# Mutating a nanobody against a DUF424 domain-containing protein

Target, a DUF424 domain-containing protein: MFSYNLFEQGSDRMLAVCDDDIIGKSFGTGDIEITVSEFYAGKKTGEKEILDIARRSTIINAVGNRIVNLLIKNGLVESSSVLDIGGVKHAQVVST

Starting nanobody, numbered sequentially rather than by an antibody scheme: EVQLVESGGGLVQAGGSLRLSCVASGIILATNLLAWYRQPPGNERDWVATIIRKLKIYADSVKGRFTVSRDNAKNTLYLQMNSLEPEDTATYYCWDEDNAIWGQGTLVTVSS

This is the structural model for those sequences.
């Protein structure tokens, strides 16, 4: 299961998505840290629906090993653009 | 050296306003996803606002009171905070998503 929020303004549709089991956790230390905050905490969904949403989004912000790997497998995220922060994968995709 | 430096914090009475700045050096903020977070005393870091392109997003607790903005010419992220409440007391941090880095923080204290 995944947790997500959608944000829309003008021509942008932003998907903020995380693995549902990491909400509220922080990863990394010091200056290099990510918090899985309210920004990601929203509706719950599965693989099929989240992929459909991601394909329609102009901006994807993902945190979590399961969601990031899913997006890579489906060609939505390049593996070279993925950050590993304290054992959790993070990726952002910005489309024109 | 790559740095984000927040400024503009201070002591303000309830109902007041402050404008925070986050100036980047060693990196360019231009198109990055930028955010403000805050850490109240003794609590976890909470999301406040995010800006990417023209999209501006706010946590429910600050909607209508806070405005995030960016001046690319000055390589600076701003947070305009109006109608401040004692519950807004926190250390405020800027976050650059693209480089996964935090600023050092600036303390905002709102007294009643």
């Amino acid at each position: 299961m995944f947790s997500y929020n959608l944000f829309e303004q003008g021509s942008d549709r932003m998907l903020a998505v995380c693995d549902d089991d990491i909400i509220g956790k922080s990863f990394g230390t010091g200056d290099i840290e990510i918090t899985v905050s309210e920004f990601y905490a929203g509706k719950k969904t599965g693989e099929k629906e989240i992929l459909d949403i991601a394909r329609r989004s102009t901006i994807i912000n993902a945190v979590g090993n399961r969601i990031v790997n899913l997006l890579i497998k489906n060609g939505l995220v390049e593996s070279s653009s993925v950050l590993d922060i304290g054992g959790v994968k993070h990726a952002q995709v910005v489309s024109t | 050296e790559v740095q984000l430096v927040e400024s503009g914090g201070g002591l303000v009475q309830a109902g007041g306003s402050l404008r925070l700045s986050c100036v980047a050096s060693g990196i360019i903020l231009a198109t990055n996803l930028l955010a403000w977070y805050r850490q109240p005393p003794g609590n976890e870091r909470d999301w406040v606002a995010t800006i990417i392109r023209k999209l501006k997003i706010y946590a429910d607790s600050v909607k209508g009171r806070f405005t995030v903005s960016r001046d690319n010419a000055k390589n600076t992220l701003y947070l305009q905070m109006n109608s401040l409440e004692p519950e807004d007391t926190a250390t405020y941090y800027c976050w650059d998503e693209d480089n996964a880095i935090w600023g050092q923080g600036t303390l905002v204290t709102v007294s009643s």

All structures and effects described here were computed, and binding was never measured.

## Leu55Tyr/Ile101Phe

The first variant changed the binder's Leu55, in CDR2, which lay against target Phe7, Gln9 and Met14, and Ile101, in CDR3, which only grazed target Asp31. The pair gave a large predicted loss against the starting design. No reliable binding pose emerged, so contacts could not show which mutation was responsible.

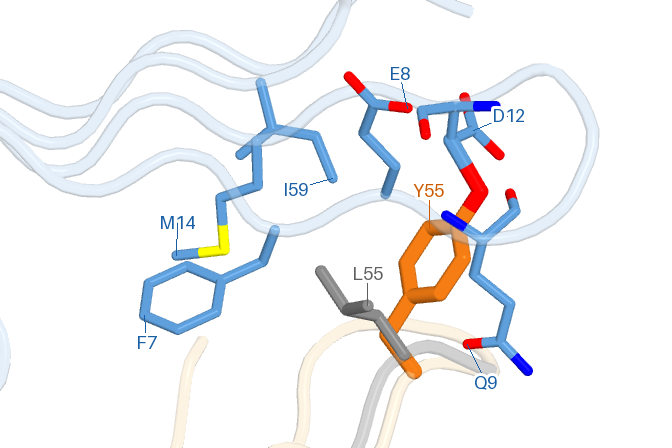
Leu55Tyr near target Phe7, Gln9 and Met14, with the old side chain gray, the new one orange and target residues blue. Throughout, dashed lines are the polar contacts of just the one model drawn; the discussion ignores those that don't recur across predictions.

## Leu55Tyr

Here tyrosine alone replaced the leucine that touched target Phe7, Gln9 and Met14. Predicted affinity decreased sharply, again with no dependable pose. This mutation was therefore damaging by itself, perhaps because the site could not accommodate a large, rigid ring.

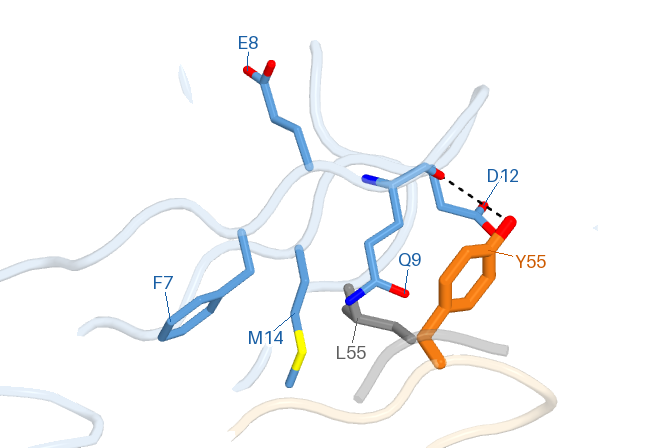
Leu55Tyr with target Phe7, Gln9, Asp12 and Met14.

## Leu55Ile

The same leucine was next exchanged for its isomer. This variant came out behind in the prediction, leaving the starting design as the incumbent. Ile55 rested on target Asp12 instead of Phe7, Gln9 and Met14. Branching closer to the backbone may have altered its fit on that partly hydrophobic patch.

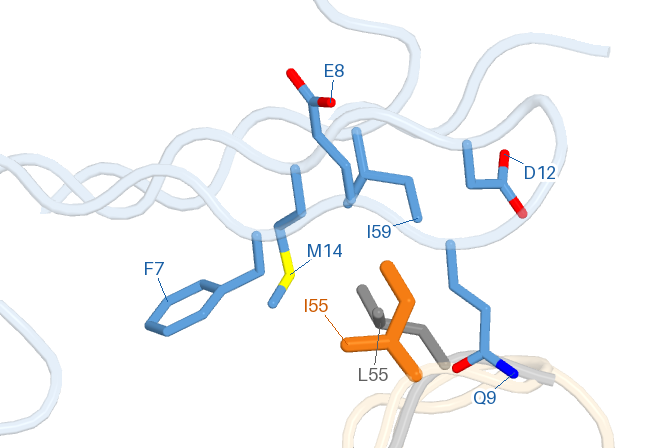
Leu55Ile beside target Phe7, Gln9, Asp12 and Met14.

## Ile57Pro/Ala100Val

Ile57 in CDR2 contacted target Phe7, while Ala100 in CDR3 only brushed target Asp31, Ile32, Glu33, Leu83 and Ile85. Mutating both produced a large predicted gain, and the variant became the incumbent.

Pro57 kept the Phe7 contact, and Val100 settled against Ile85. Binder Ile52 also reached target Met14, although the salt bridge from binder Arg45 to target Glu33 disappeared. Valine plausibly buried more nonpolar surface and proline may have stiffened the backbone, but their contributions were not separated.

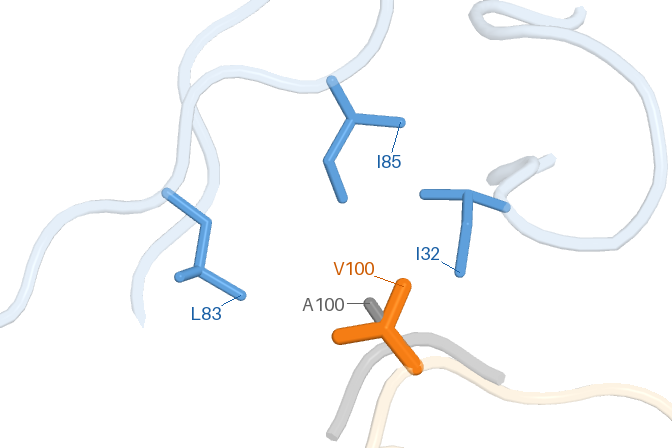
Ala100Val with target Ile32, Leu83 and Ile85.

## Leu33Tyr/Pro57Ser

In the incumbent, Leu33 of CDR1 touched target Gln92, and Pro57 touched target Phe7. The double mutation was expected to reduce affinity greatly. Tyr33 nevertheless added contacts with target Met14 and Asn61, and Ser57 stayed on Phe7, while binder Ile52 lost Met14. Crowding by tyrosine or the flexibility of serine could have been responsible.

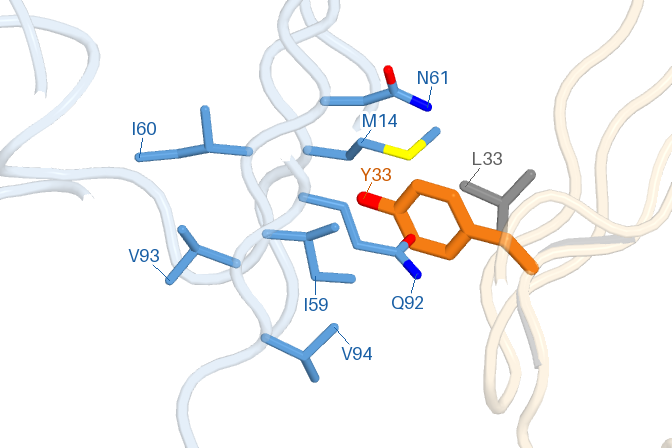
Leu33Tyr among target Met14, Asn61 and Gln92.

## Pro57Ile/Asp98Asn

This variant returned Pro57, on target Phe7, to isoleucine and neutralized Asp98 of CDR3, which hydrogen-bonded to target Gln92. Predicted affinity decreased. Asn98 preserved the bond, and Ile57 touched target Phe39 as well as Phe7, so the contacts did not explain the loss. It was consistent with a conformational benefit from proline, though the charge had changed too.

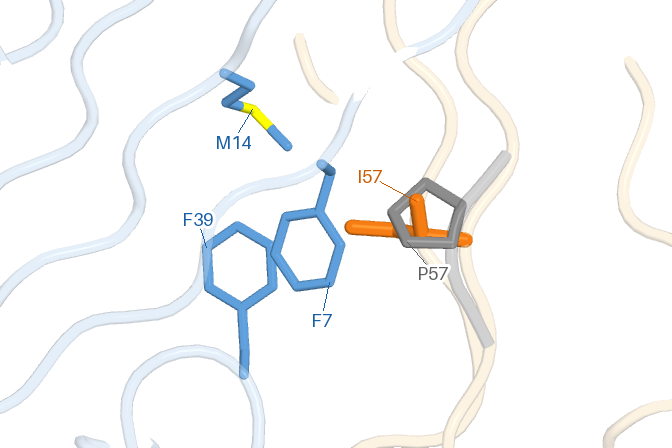
Pro57Ile next to target Phe7, Met14 and Phe39.

## Leu55Ile/Asp98Asn

Binder Leu55 now spanned target Phe7, Glu8, Gln9, Asp12 and Met14, and binder Asp98 bonded to target Gln92. Changing both left predicted affinity about level, and the incumbent was retained. Ile55 held on to Phe7, Asp12 and Met14, and Asn98 kept its hydrogen bond. Unless the two effects cancelled, the charge at position 98 mattered little.

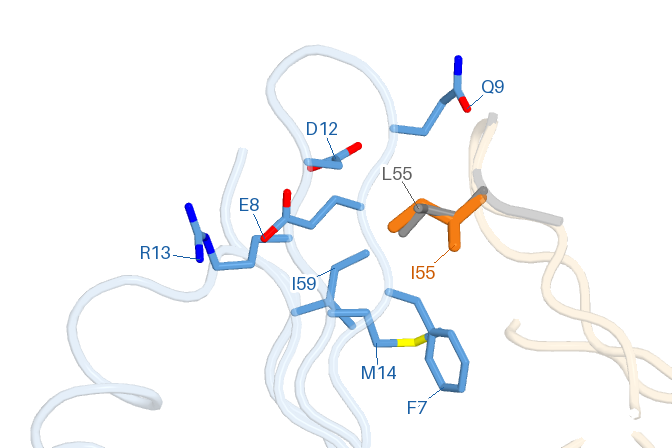
Leu55Ile with target Phe7, Glu8, Gln9, Asp12 and Met14.

## Thr50Lys/Trp95Phe

Thr50 in CDR2 sat against target Phe39, and Trp95 in CDR3 made only marginal contact with target Glu33. The variant came out far behind in the prediction. Lys50 still met Phe39, but Phe95 had no consistent partner, and binder Glu97 lost its hydrogen bond to target His90. Either partly burying a charge or shrinking the aromatic side chain might have been costly.

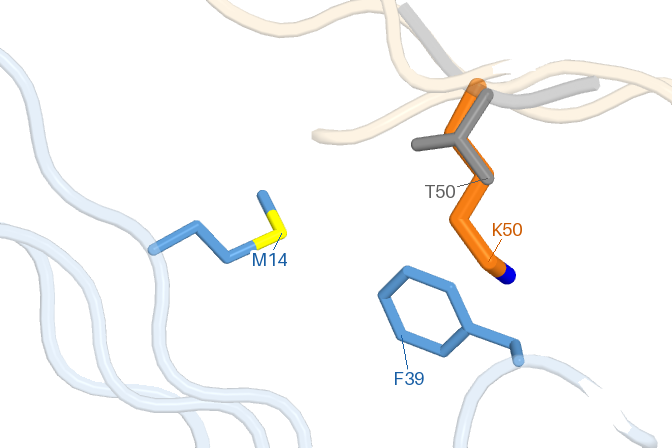
Thr50Lys near target Met14 and Phe39.

## Thr50Tyr

The threonine against target Phe39 was then mutated alone, to tyrosine. Predicted affinity increased, and Tyr50 was carried forward. It too contacted Phe39, probably offering the ring a broader surface. In the binder framework, Arg45 regained its salt bridge to target Glu33 and Asp46 hydrogen-bonded to the backbone of target Glu38, so some of the benefit may have been indirect.

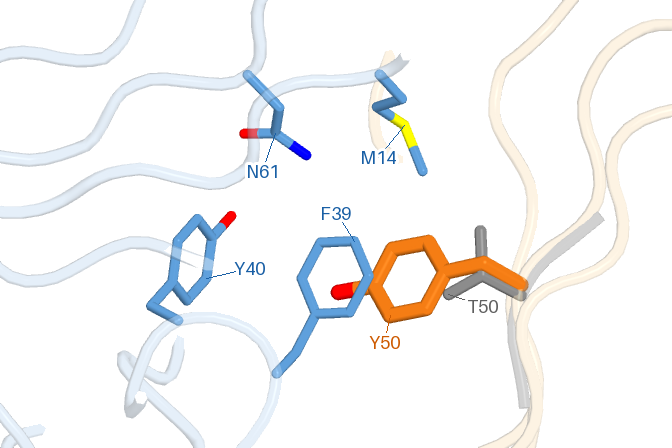
Thr50Tyr with target Met14, Phe39, Tyr40 and Asn61.

## Leu55Ile on the Tyr50 background

In the new incumbent, Leu55 contacted target Phe7, Glu8, Gln9 and Met14. Isoleucine here brought a large predicted loss. It traded Glu8 and Gln9 for target Asp12, and the newly formed contacts of binder Arg45 and Asp46 vanished. The cost of isoleucine apparently depended on the surrounding sequence, and here it may have shifted how the whole nanobody sat.

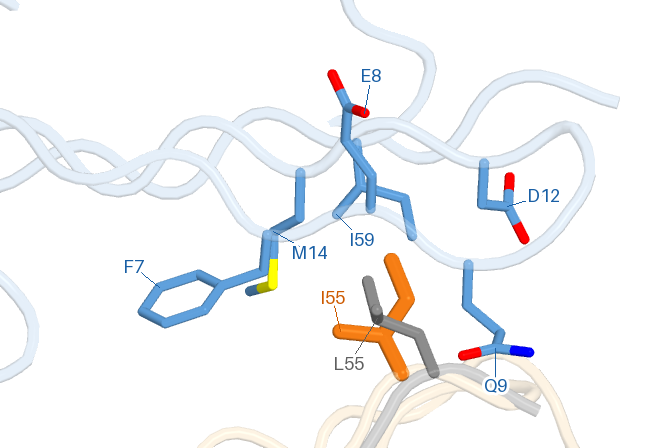
Leu55Ile among target Phe7, Glu8, Gln9, Asp12 and Met14.

## Glu97Asp

Glu97 in CDR3 hydrogen-bonded to target Tyr40, Asn61 and His90. Shortening it by one methylene was expected to enhance affinity, and this variant became the incumbent. Asp97 bonded to target His90 and Gln92. With fewer partners, it may have owed its advantage to better geometry, or to having less flexibility to give up on binding.

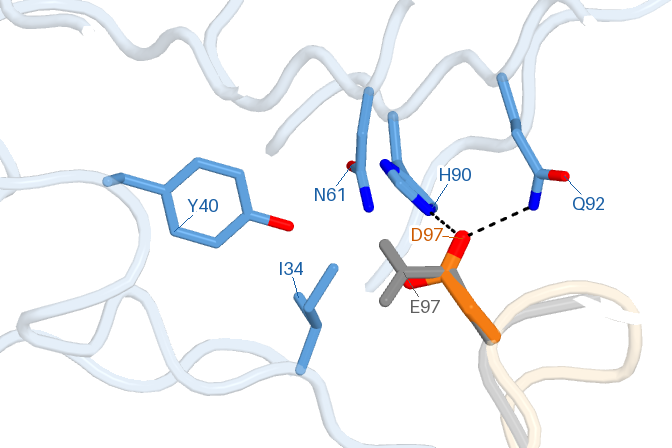
Glu97Asp with target Tyr40, Asn61, His90 and Gln92.

## Pro57Leu

Leucine replaced binder Pro57, which by now lay against target Phe7 and Met14. The result was a large predicted loss. Leu57 touched Phe7 and target Phe39, while binder Leu55 left Phe7 and binder Arg53 lost its bond to the target backbone at Ser95. As a single mutation, this gave the clearest suggestion that proline helped position the rest of CDR2.

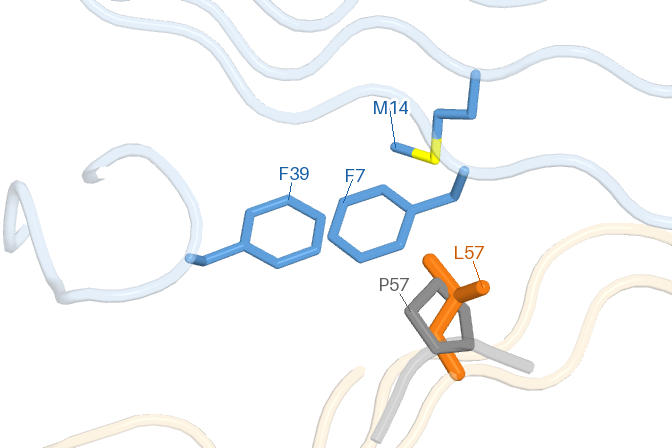
Pro57Leu beside target Phe7, Met14 and Phe39.

## Arg53Gln

Arg53 in CDR2 formed a salt bridge with target Asp12 and a hydrogen bond to the backbone of target Ser95. The glutamine variant came out behind in the prediction. Gln53 merely skimmed target Asp12, Ile59, Val94 and Thr96. Being neutral, it could not form the ion pair, and it was probably too short to make the backbone bond.

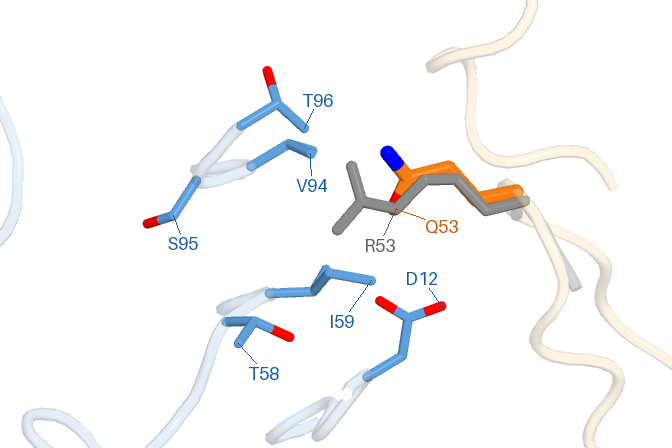
Arg53Gln near target Asp12, Ile59, Val94 and Ser95.

## Asp97Phe

Binder Asp97, hydrogen-bonded to target His90 and Gln92, was changed to phenylalanine. Predicted affinity decreased steeply. The ring lay against target His90, Ala91 and Gln92 without those bonds, and binder Tyr37 parted from target Ser37. Nonpolar bulk seemed a poor substitute for hydrogen bonding at this polar site.

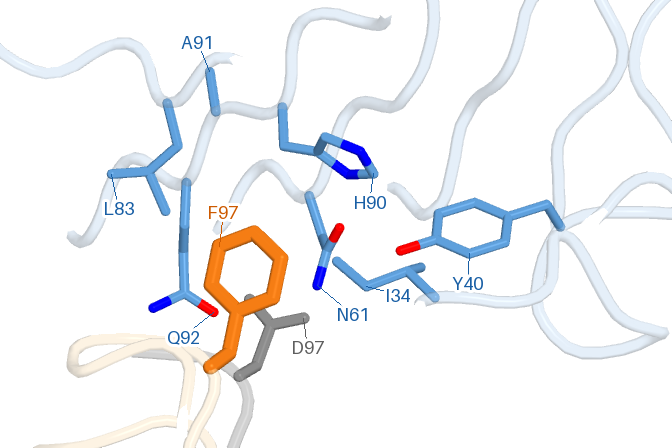
Asp97Phe with target His90, Ala91 and Gln92.

## Tyr50Arg

Arginine took the place of binder Tyr50, the partner of target Phe39. A large predicted loss followed. Arg50 still reached Phe39, but binder Tyr37 lost target Ser37, and binder Asp46 came close to the like-charged target Glu38. Together with the earlier lysine variant, this suggested that a long, positive side chain fitted poorly here.

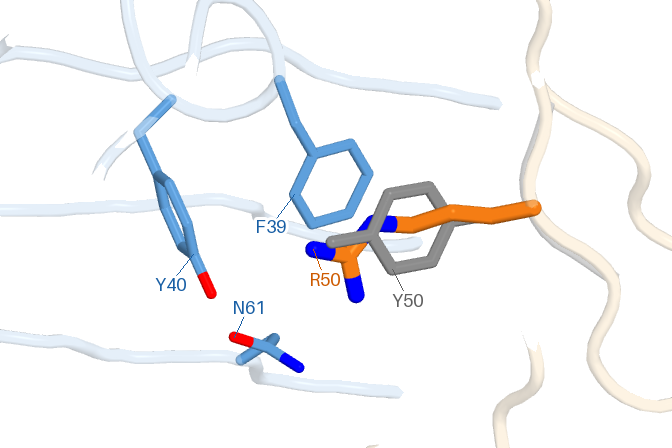
Tyr50Arg next to target Phe39, Tyr40 and Asn61.

## Asp97Gly

This mutation removed the binder side chain that bonded to target His90 and Gln92. It was expected to reduce affinity, and the incumbent stood. Gly97 scarcely reached His90. New hydrogen bonds from binder Trp95 and Trp102 to the target backbone apparently did not make up for the missing carboxylate.

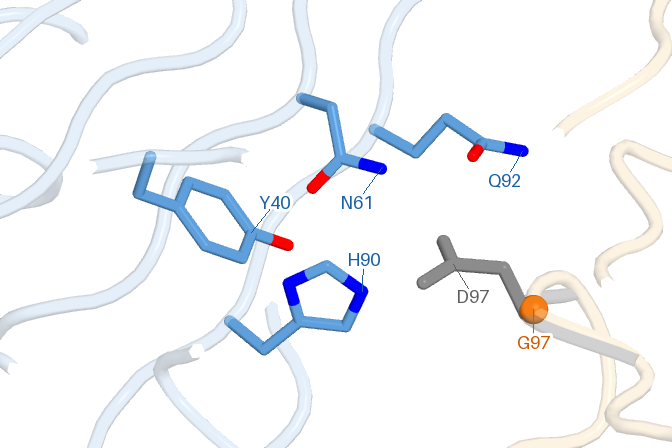
Asp97Gly with target Tyr40, Asn61, His90 and Gln92.

## Thr50Tyr/Ile57Pro/Glu97Asp/Ala100Val

The best design carried these four mutations. It came out far ahead of the starting nanobody in the prediction, with a confidently modelled interface.

Final sequence: EVQLVESGGGLVQAGGSLRLSCVASGIILATNLLAWYRQPPGNERDWVAYIIRKLKPYADSVKGRFTVSRDNAKNTLYLQMNSLEPEDTATYYCWDDDNVIWGQGTLVTVSS

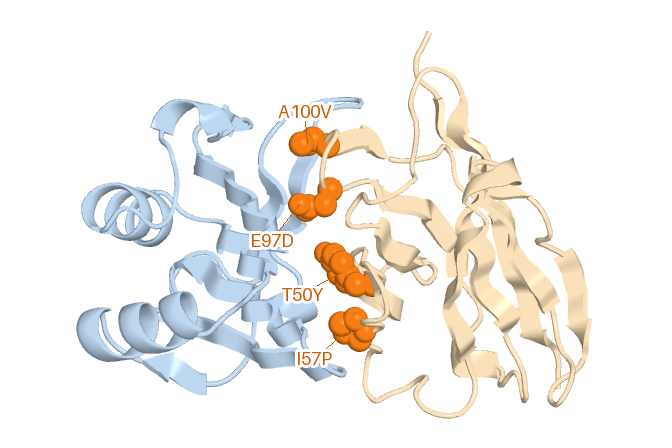
The final complex, with the target pale blue, the binder pale orange and the side chains that differ from the start as orange spheres.

Against this target, the predictions favored closely fitted, uncharged side chains on the hydrophobic patches. Binder Leu55 and Pro57 covered target Phe7 and Met14, and the aromatic Tyr50 joined framework Trp47 on target Phe39. Binder Val100 met target Ile85, though it was never tested alone.

At the polar sites, they favored a long, positive Arg53 for target Asp12, a short, acidic Asp97 for target His90 and Gln92, and retained a hydrogen bond from binder position 98 to Gln92. Framework Tyr37, Arg45 and Asp46 added polar contacts with target Ser37, Glu33 and Glu38, respectively.

The binder changes to avoid, by these predictions, were tyrosine and usually isoleucine at position 55, a positive charge at 50, replacement of Pro57, and loss of the polar interactions at 53 or 97. Extra contacts alone were a poor guide, since several variants gained them while losing predicted affinity.